# Changing a nanobody against ThiS

The target is the bacterial thiamine biosynthesis protein ThiS.

Target sequence: MEIQVNGKKMELEQAVTLEELVTMLKYDKRQIAAEVNLEIIEKDKYTEVMLKEGDVVEIVSFMGGGSL

Starting nanobody, numbered sequentially along the chain: QVQLQESGGGLVQAGGSLRLSCTTSGFTRSIALVSWFRQAPGEEREFVGAILKVDGITDYADSVKGRFTISRDNAKNTFYLQMNSLKTEDTAVYYCAARVFSRSFGGPPNPFDYWGQGTQVTVSS

The two are predicted to dock like this:
């Protein structure tokens, strides 16, 4: 199945939760905010949100790691 | 129409405290996080700290940890930087910046979509 993450197409062999997606992408959940189809998803719901064909995911992380 | 406006800057003695405000208006997209940056003359802009709007989790540069606290008041669309135990090296123009959720960029997201004009903080010895 195909989704978009931060404007980029991503092919998945099977359905995943938002929790699984952010882990696959190596994000630290504590350092991000996420939106699925324009709905902000609270962190305690990441394990409950099952991604489906055509979903649009936007992940924003802290950019304050060090000396930027 | 989108605006960030910093306020609360001024002159303060070393060891003192100052609270900066960043008021946001005109946003049509959800703000994901707000960051504070500072820039001293002749130096590059430096990250100070950030707050996630949705849950208030914060992150700070090592140089300010334990002295600075970022908070928000979602009802007032305002973010705060509480600065305690100020040092002369904290003298800078302080900026707030907001990052919104965006769907139009395929590469790494632009770190910050919107910036304020800055407010001067001067710490005297």
């Amino acid at each position: 199945m195909e989704i978009q993450v931060n404007g980029k197409k991503m092919e998945l062999e099977q359905a995943v939760t938002l929790e699984e997606l952010v882990t696959m992408l190596k994000y630290d959940k504590r350092q991000i905010a996420a939106e699925v189809n324009l709905e902000i998803i609270e962190k305690d719901k990441y394990t409950e949100v099952m991604l489906k064909e055509g979903d649009v995911v936007e992940i924003v992380s802290f950019m304050g790691g060090g000396s930027l | 129409q989108v605006q960030l406006q910093e306020s609360g800057g001024g002159l303060v003695q070393a060891g003192g405290s100052l609270r900066l405000s960043c008021t946001t208006s005109g946003f049509t997209r959800s703000i994901a996080l707000v960051s504070w940056f500072r820039q001293a003359p002749g130096e590059e802009r430096e990250f100070v700290g950030a707050i996630l709007k949705v849950d208030g989790i914060t992150d700070y540069a090592d140089s300010v940890k334990g002295r600075f606290t970022i908070s928000r008041d979602n009802a007032k669309n305002t973010f705060y930087l509480q600065m305690n135990s100020l040092k002369t090296e904290d003298t800078a123009v302080y900026y707030c910046a907001a990052r919104v959720f965006s769907r139009s960029f395929g590469g790494p997201p632009n770190p910050f979509d919107y910036w304020g004009q800055g407010t001067q903080v001067t710490v005297s010895s």

All the structures and binding effects that follow are predicted by computation, and none has been measured.

## 1. F112Q

Is predicted binding to the target preserved in the F112Q design?

Result: Yes, essentially preserved, and the starting nanobody remains the current lead. In the binder's CDR3, F112 rests against target M63, whereas glutamine finds no lasting partner. The binder shifts, bringing its L33 against target M63 and its D55 against target K43, while its R99 hydrogen bonds to the backbone of target S61. These gains may offset the loss.

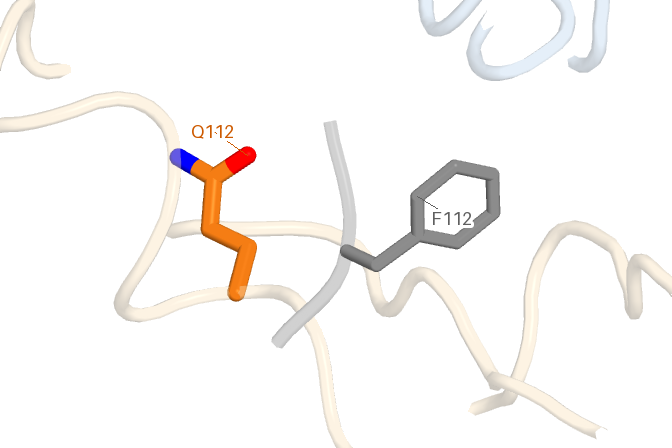
F112Q, with the old binder laid onto the new pose, the old side chain gray and the new orange; target residues, blue in other close-ups, are too distant to draw. Dashes in these pictures mark polar contacts in a single prediction; the text follows the consensus of the predictions, so the two can differ.

## 2. S102G and G107A

What is the predicted effect of S102G with G107A on binding?

Result: Positive, and this design becomes the current lead. Both changes lie in CDR3. Position 102 grazes target E58 before and after, and position 107 makes no steady contact either way, so the contacts do not explain the gain. Loop shape may matter, but neither change can take the credit alone.

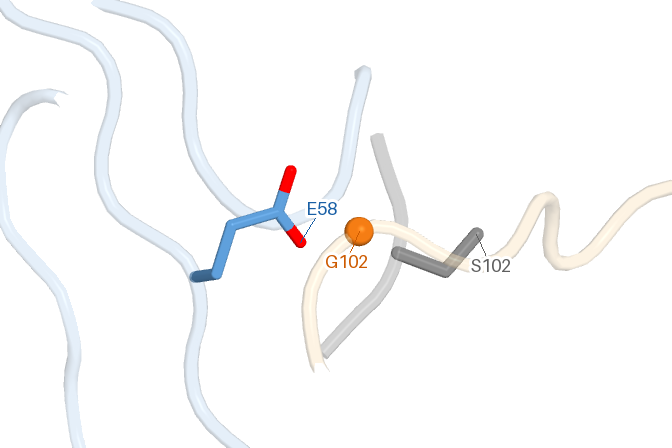
S102G beside target E58.

## 3. I51T and F101S

Does the design with I51T and F101S show enhanced predicted affinity over the current lead?

Result: No, greatly diminished, and neither change is kept. In the lead, F101 of CDR3 nestles among target A33, A34, E35, I40, E58 and V60, while I51 of CDR2 only brushes target F62. The changed binder cannot be placed with confidence. Trading the large ring for a small polar group is the likelier cause, though I51T may contribute.

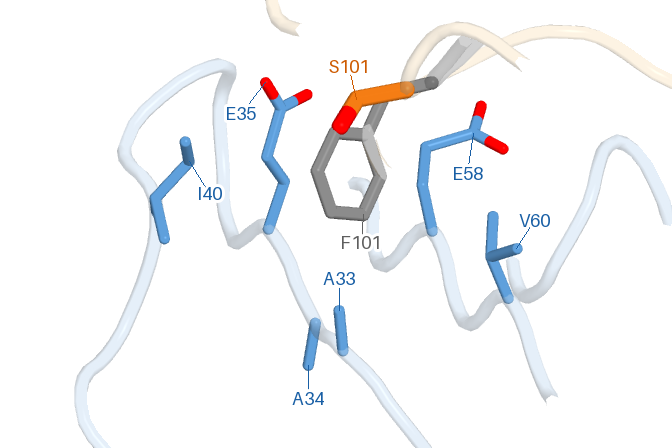
F101S laid onto the earlier design's pose, with target A33, A34, E35, I40, E58 and V60.

## 4. L33F and R99L

Are L33F and R99L together expected to reduce how well the binder holds onto the target?

Result: Yes, the predicted hold is reduced, so the lead stands. In CDR1, L33 touches target V60 and F62; phenylalanine leaves V60 and meets target Q31, I32, A33 and F62. In CDR3, leucine at 99 keeps arginine's contact with target V60 and adds S61 and F62.

The pose also moves. Binder F47 reaches target F62, and the backbone of binder G102 hydrogen bonds to target E58. However, binder A32 loses target V60, and binder L52 exchanges target I32 and F62 for K43. The new contacts apparently fail to repay the disturbed hydrophobic packing.

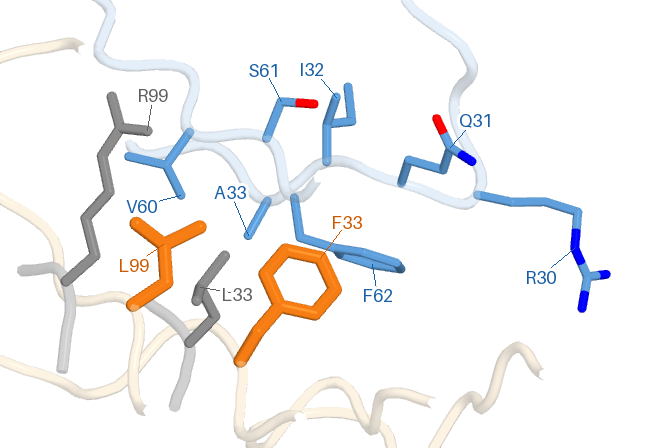
L33F and R99L with target R30, Q31, I32, A33, V60, S61 and F62.

## 5. F101R

Is modelled binding preserved in the F101R design?

Result: No, it is sharply reduced, and the change is dropped. The ring's packing around target A33, I40 and V60 gives way to a complex with no reliable arrangement. Target E35 and E58 might seem to invite a positive charge, but this patch probably offers mainly nonpolar surface, including the carbon stems of those glutamates.

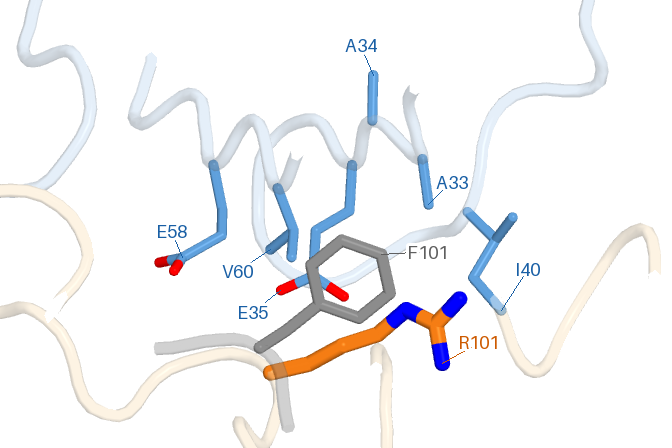
F101R with target A33, A34, E35, I40, E58 and V60.

## 6. F101L and P111T

How do F101L and P111T affect computed binding?

Result: Negatively, and by a large margin, so the lead is unchanged. Binder F101 lies across the target's strands and binder P111 sits against target G65; with both replaced, no dependable pose emerges. Leucine is hydrophobic but lacks a broad, flat face, and threonine removes proline's restraint on CDR3. Either loss could matter.

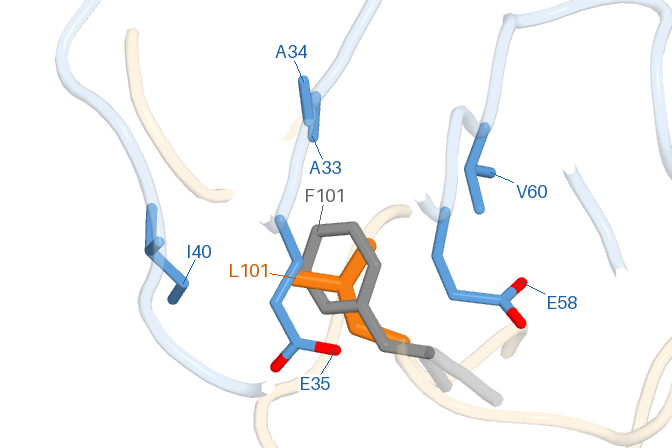
F101L with target A33, A34, E35, I40, E58 and V60.

## 7. R99G

Does R99G enhance predicted affinity over the current lead?

Result: No, it diminishes it greatly, and arginine stays. Binder R99 leans on target V60, and with glycine the binder's position becomes uncertain. Arginine's long carbon stem can supply packing even without a salt bridge to the target. Glycine removes that surface and may also loosen the base of CDR3.

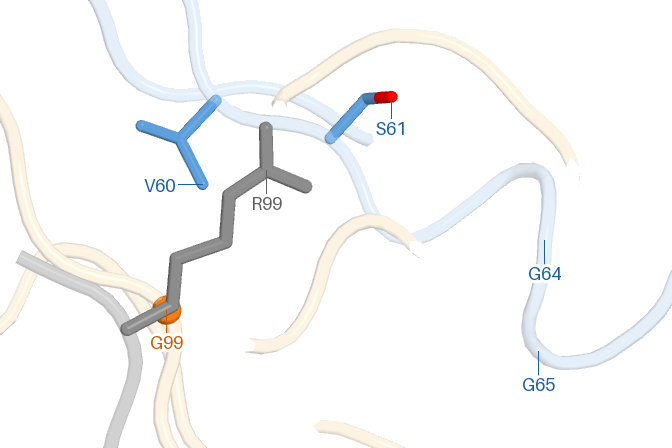
R99G with target V60, S61, G64 and G65.

## 8. D55E

May I ask whether D55E loosens the binder's modelled hold on the target?

Result: Yes, the modelled hold is reduced, and the change is set aside. D55 in CDR2 forms a salt bridge with target K43. Glutamate instead lies against that lysine and hydrogen bonds to its backbone. Elsewhere, binder R29 gains a salt bridge to target E35, and binder S104 meets target N6. The charge at 55 is unchanged, so the shorter acid probably positions it better.

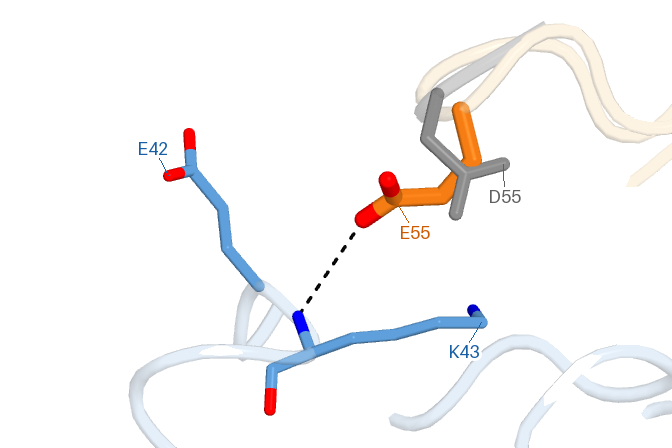
D55E beside target E42 and K43.

## 9. G102A

Is predicted binding preserved with G102A?

Result: No, it is reduced, and the lead keeps glycine. Both residues only skim target E58, so the contacts offer no explanation. This part of CDR3, next to binder F101, may favor a backbone shape that glycine adopts more easily.

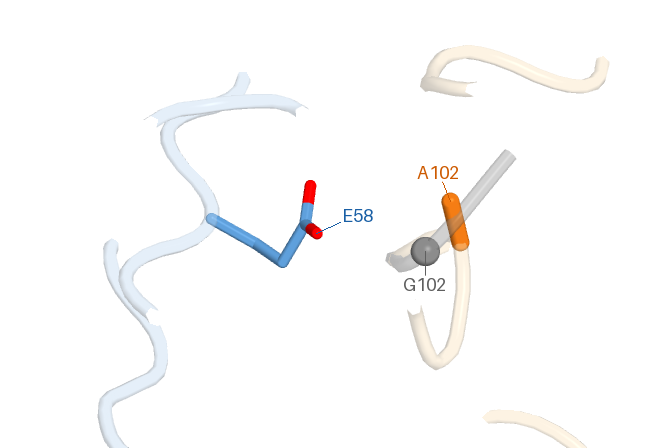
G102A beside target E58.

## 10. F101H

What, briefly, is the expected effect of F101H on binding?

Result: Strongly negative, so the lead stands. Phenylalanine's contacts around target A33, I40 and V60 are replaced by no trustworthy pose. Histidine retains a flat aromatic ring but is smaller and more polar, suggesting that this patch needs size and hydrophobicity as well as flatness.

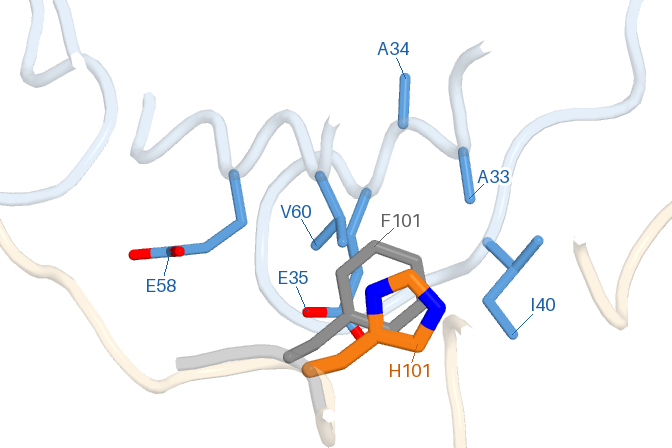
F101H with target A33, A34, E35, I40, E58 and V60.

## 11. A32Y

Does the A32Y design show higher computed affinity than the current lead?

Result: No, far lower, and alanine is retained. A32 in CDR1 sits against target V60, but with tyrosine the binder cannot be docked convincingly. A space that suits a methyl group probably has no room for a phenol ring.

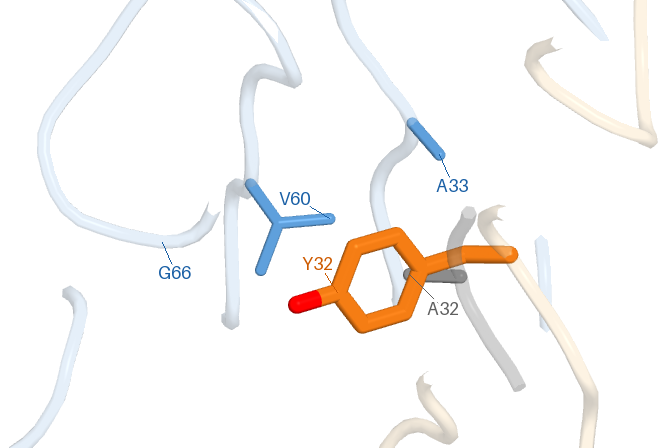
A32Y with target A33, V60 and G66.

## 12. I51L

Is I51L predicted to weaken the binder's hold?

Result: Yes, the predicted hold is weaker, and isoleucine stays. Either residue at this CDR2 position only brushes target F62. Binder R29 gains a salt bridge to target E35, while binder L52 and D55 add packing against target Q31 and K43, respectively. These gains do not explain the decline; perhaps isoleucine's branching supports CDR2 better.

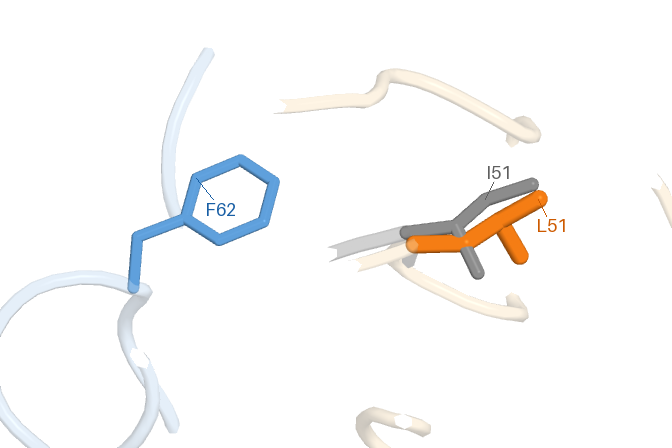
I51L near target F62.

## 13. D59Y and F101M

Is computed binding preserved when D59Y accompanies F101M?

Result: No, it is severely reduced, and both changes are discarded. In the lead, D59 of CDR2 lies against target F62, and binder F101 covers the patch around target V60. Afterward, no pose is credible. Tyrosine may crowd F62, and flexible methionine may be a poor substitute for a rigid ring, but their effects cannot be separated.

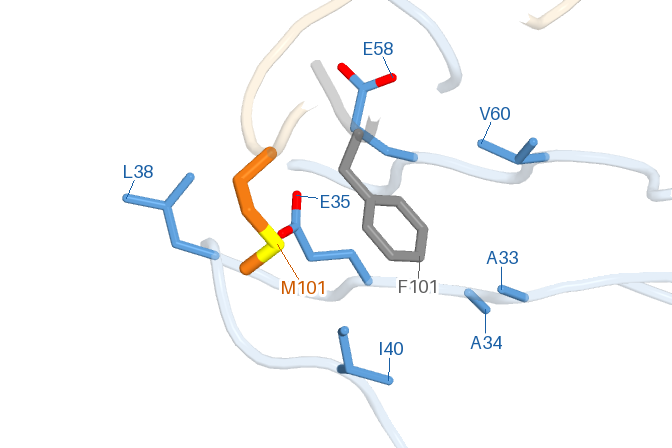
F101M with target A33, A34, E35, L38, I40, E58 and V60.

## 14. I57V and F105H

What is the modelled effect of I57V with F105H on binding?

Result: Positive, and this design becomes the current lead. In CDR2, the smaller valine keeps isoleucine's contact with target F62. In CDR3, F105 scarcely reaches target N6, whereas histidine settles against target G7. A more polar ring may suit that loop, though neither change is tested alone. The salt bridge from binder R29 to target E35 also appears, but designs 8 and 12 show that it does not guarantee improvement.

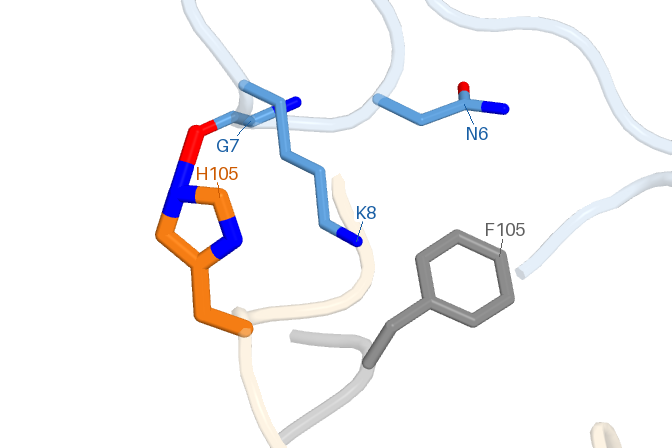
F105H with target N6, G7 and K8.

## 15. F112A

Does the F112A design show enhanced predicted affinity over the current lead?

Result: Yes, enhanced, and it takes over as the lead. Although binder F112 touches target M63 in the starting design, by now it has no persistent target contact, and alanine has none either. The contacts leave the gain unexplained. Shedding bulk may help CDR3 settle, while glutamine's neutral outcome comes from a larger side chain in a different background.

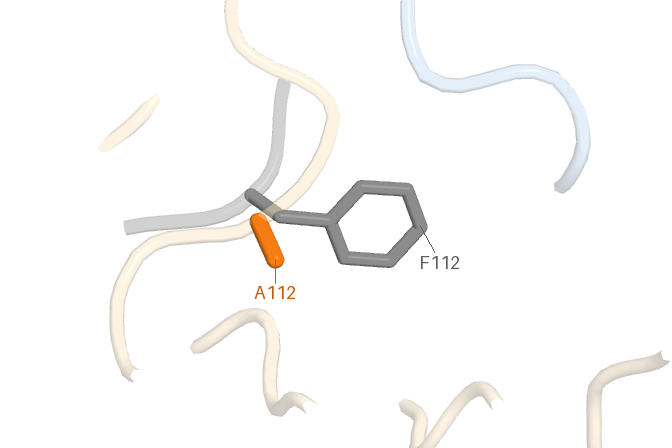
F112A, with no target residue near enough to draw.

## 16. R99G and F101H

Do R99G and F101H together reduce the binder's expected hold on the target?

Result: Yes, the expected hold is greatly reduced, and the lead stands. In the lead, R99 contacts target V60 and G64, and F101 still covers its patch on the strands. Without them, the binder has no clear placement. Each change is very unfavorable alone, and the intervening improvements do not rescue the pair.

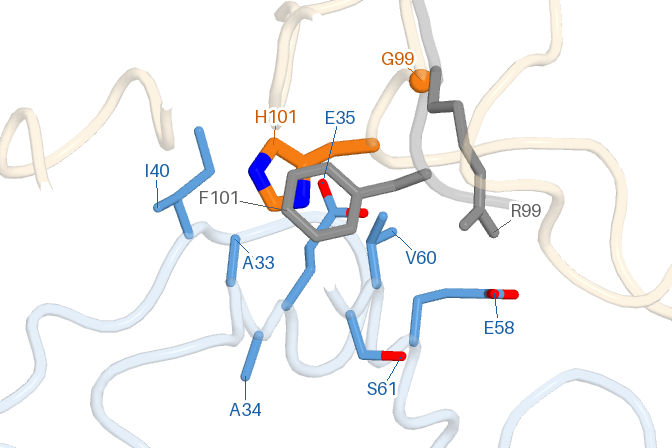
F101H and R99G with target A33, A34, E35, I40, E58, V60 and S61.

## 17. R99L and F101R

Is predicted binding preserved with R99L and F101R?

Result: No, it falls steeply, and neither change is carried forward. The lead's contacts from R99 to target V60 and G64, and from F101 to the strands, give way to an unresolved pose. Design 5 suggests that F101R is enough to explain this, though R99L may add to the cost.

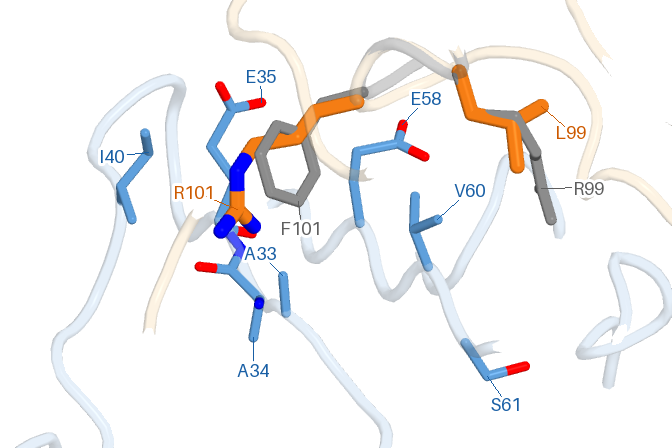
F101R and R99L laid onto the earlier design's pose, with target A33, A34, E35, I40, E58, V60 and S61.

## What ThiS wants from a binder

The best overall is design 15, which carries I57V, S102G, F105H, G107A and F112A. It is predicted to bind far better than the starting nanobody, and its interface is modelled with confidence.

Final sequence: QVQLQESGGGLVQAGGSLRLSCTTSGFTRSIALVSWFRQAPGEEREFVGAILKVDGVTDYADSVKGRFTISRDNAKNTFYLQMNSLKTEDTAVYYCAARVFGRSHGAPPNPADYWGQGTQVTVSS

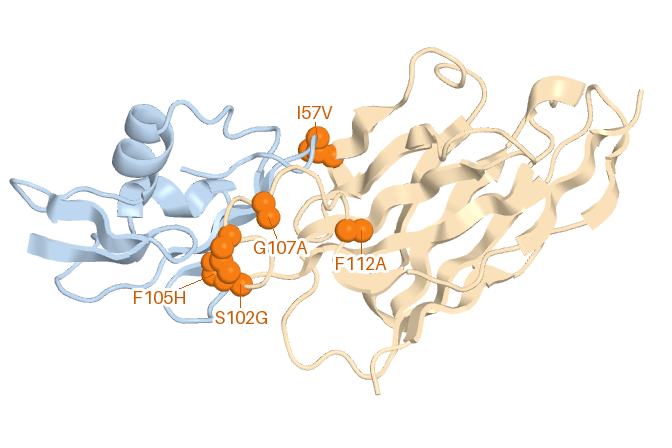
The whole final complex, with the target pale blue, the binder pale orange and side chains that differ from the start as orange spheres.

The predictions favor a large, flat, nonpolar side chain at binder position 101, covering target A33, A34, E35, I40, E58 and V60. Every design that replaces this phenylalanine fares far worse, although only arginine and histidine are tested alone. Around target V60, they favor a small alanine at binder position 32 and a long arginine at 99. Target F62 is the other focus of packing, met by binder L33, A50, L52, V57 and D59, mostly small or medium aliphatic residues.

Polar contacts complete the modelled interface. Binder D55 pairs with target K43, where the shorter acid is preferred, and binder R29 pairs with target E35. In the final model, binder H105 rests against target N6 and hydrogen bonds to its backbone. Positions with little direct contact matter too, with isoleucine favored at 51, glycine at 102 and alanine at 112.

The predictions argue against bulk at binder position 32, glycine at 99, a polar or charged residue at 101, and extra contacts gained at the expense of existing packing. They favor preserving the hydrophobic center of the interface and adjusting the loops around it.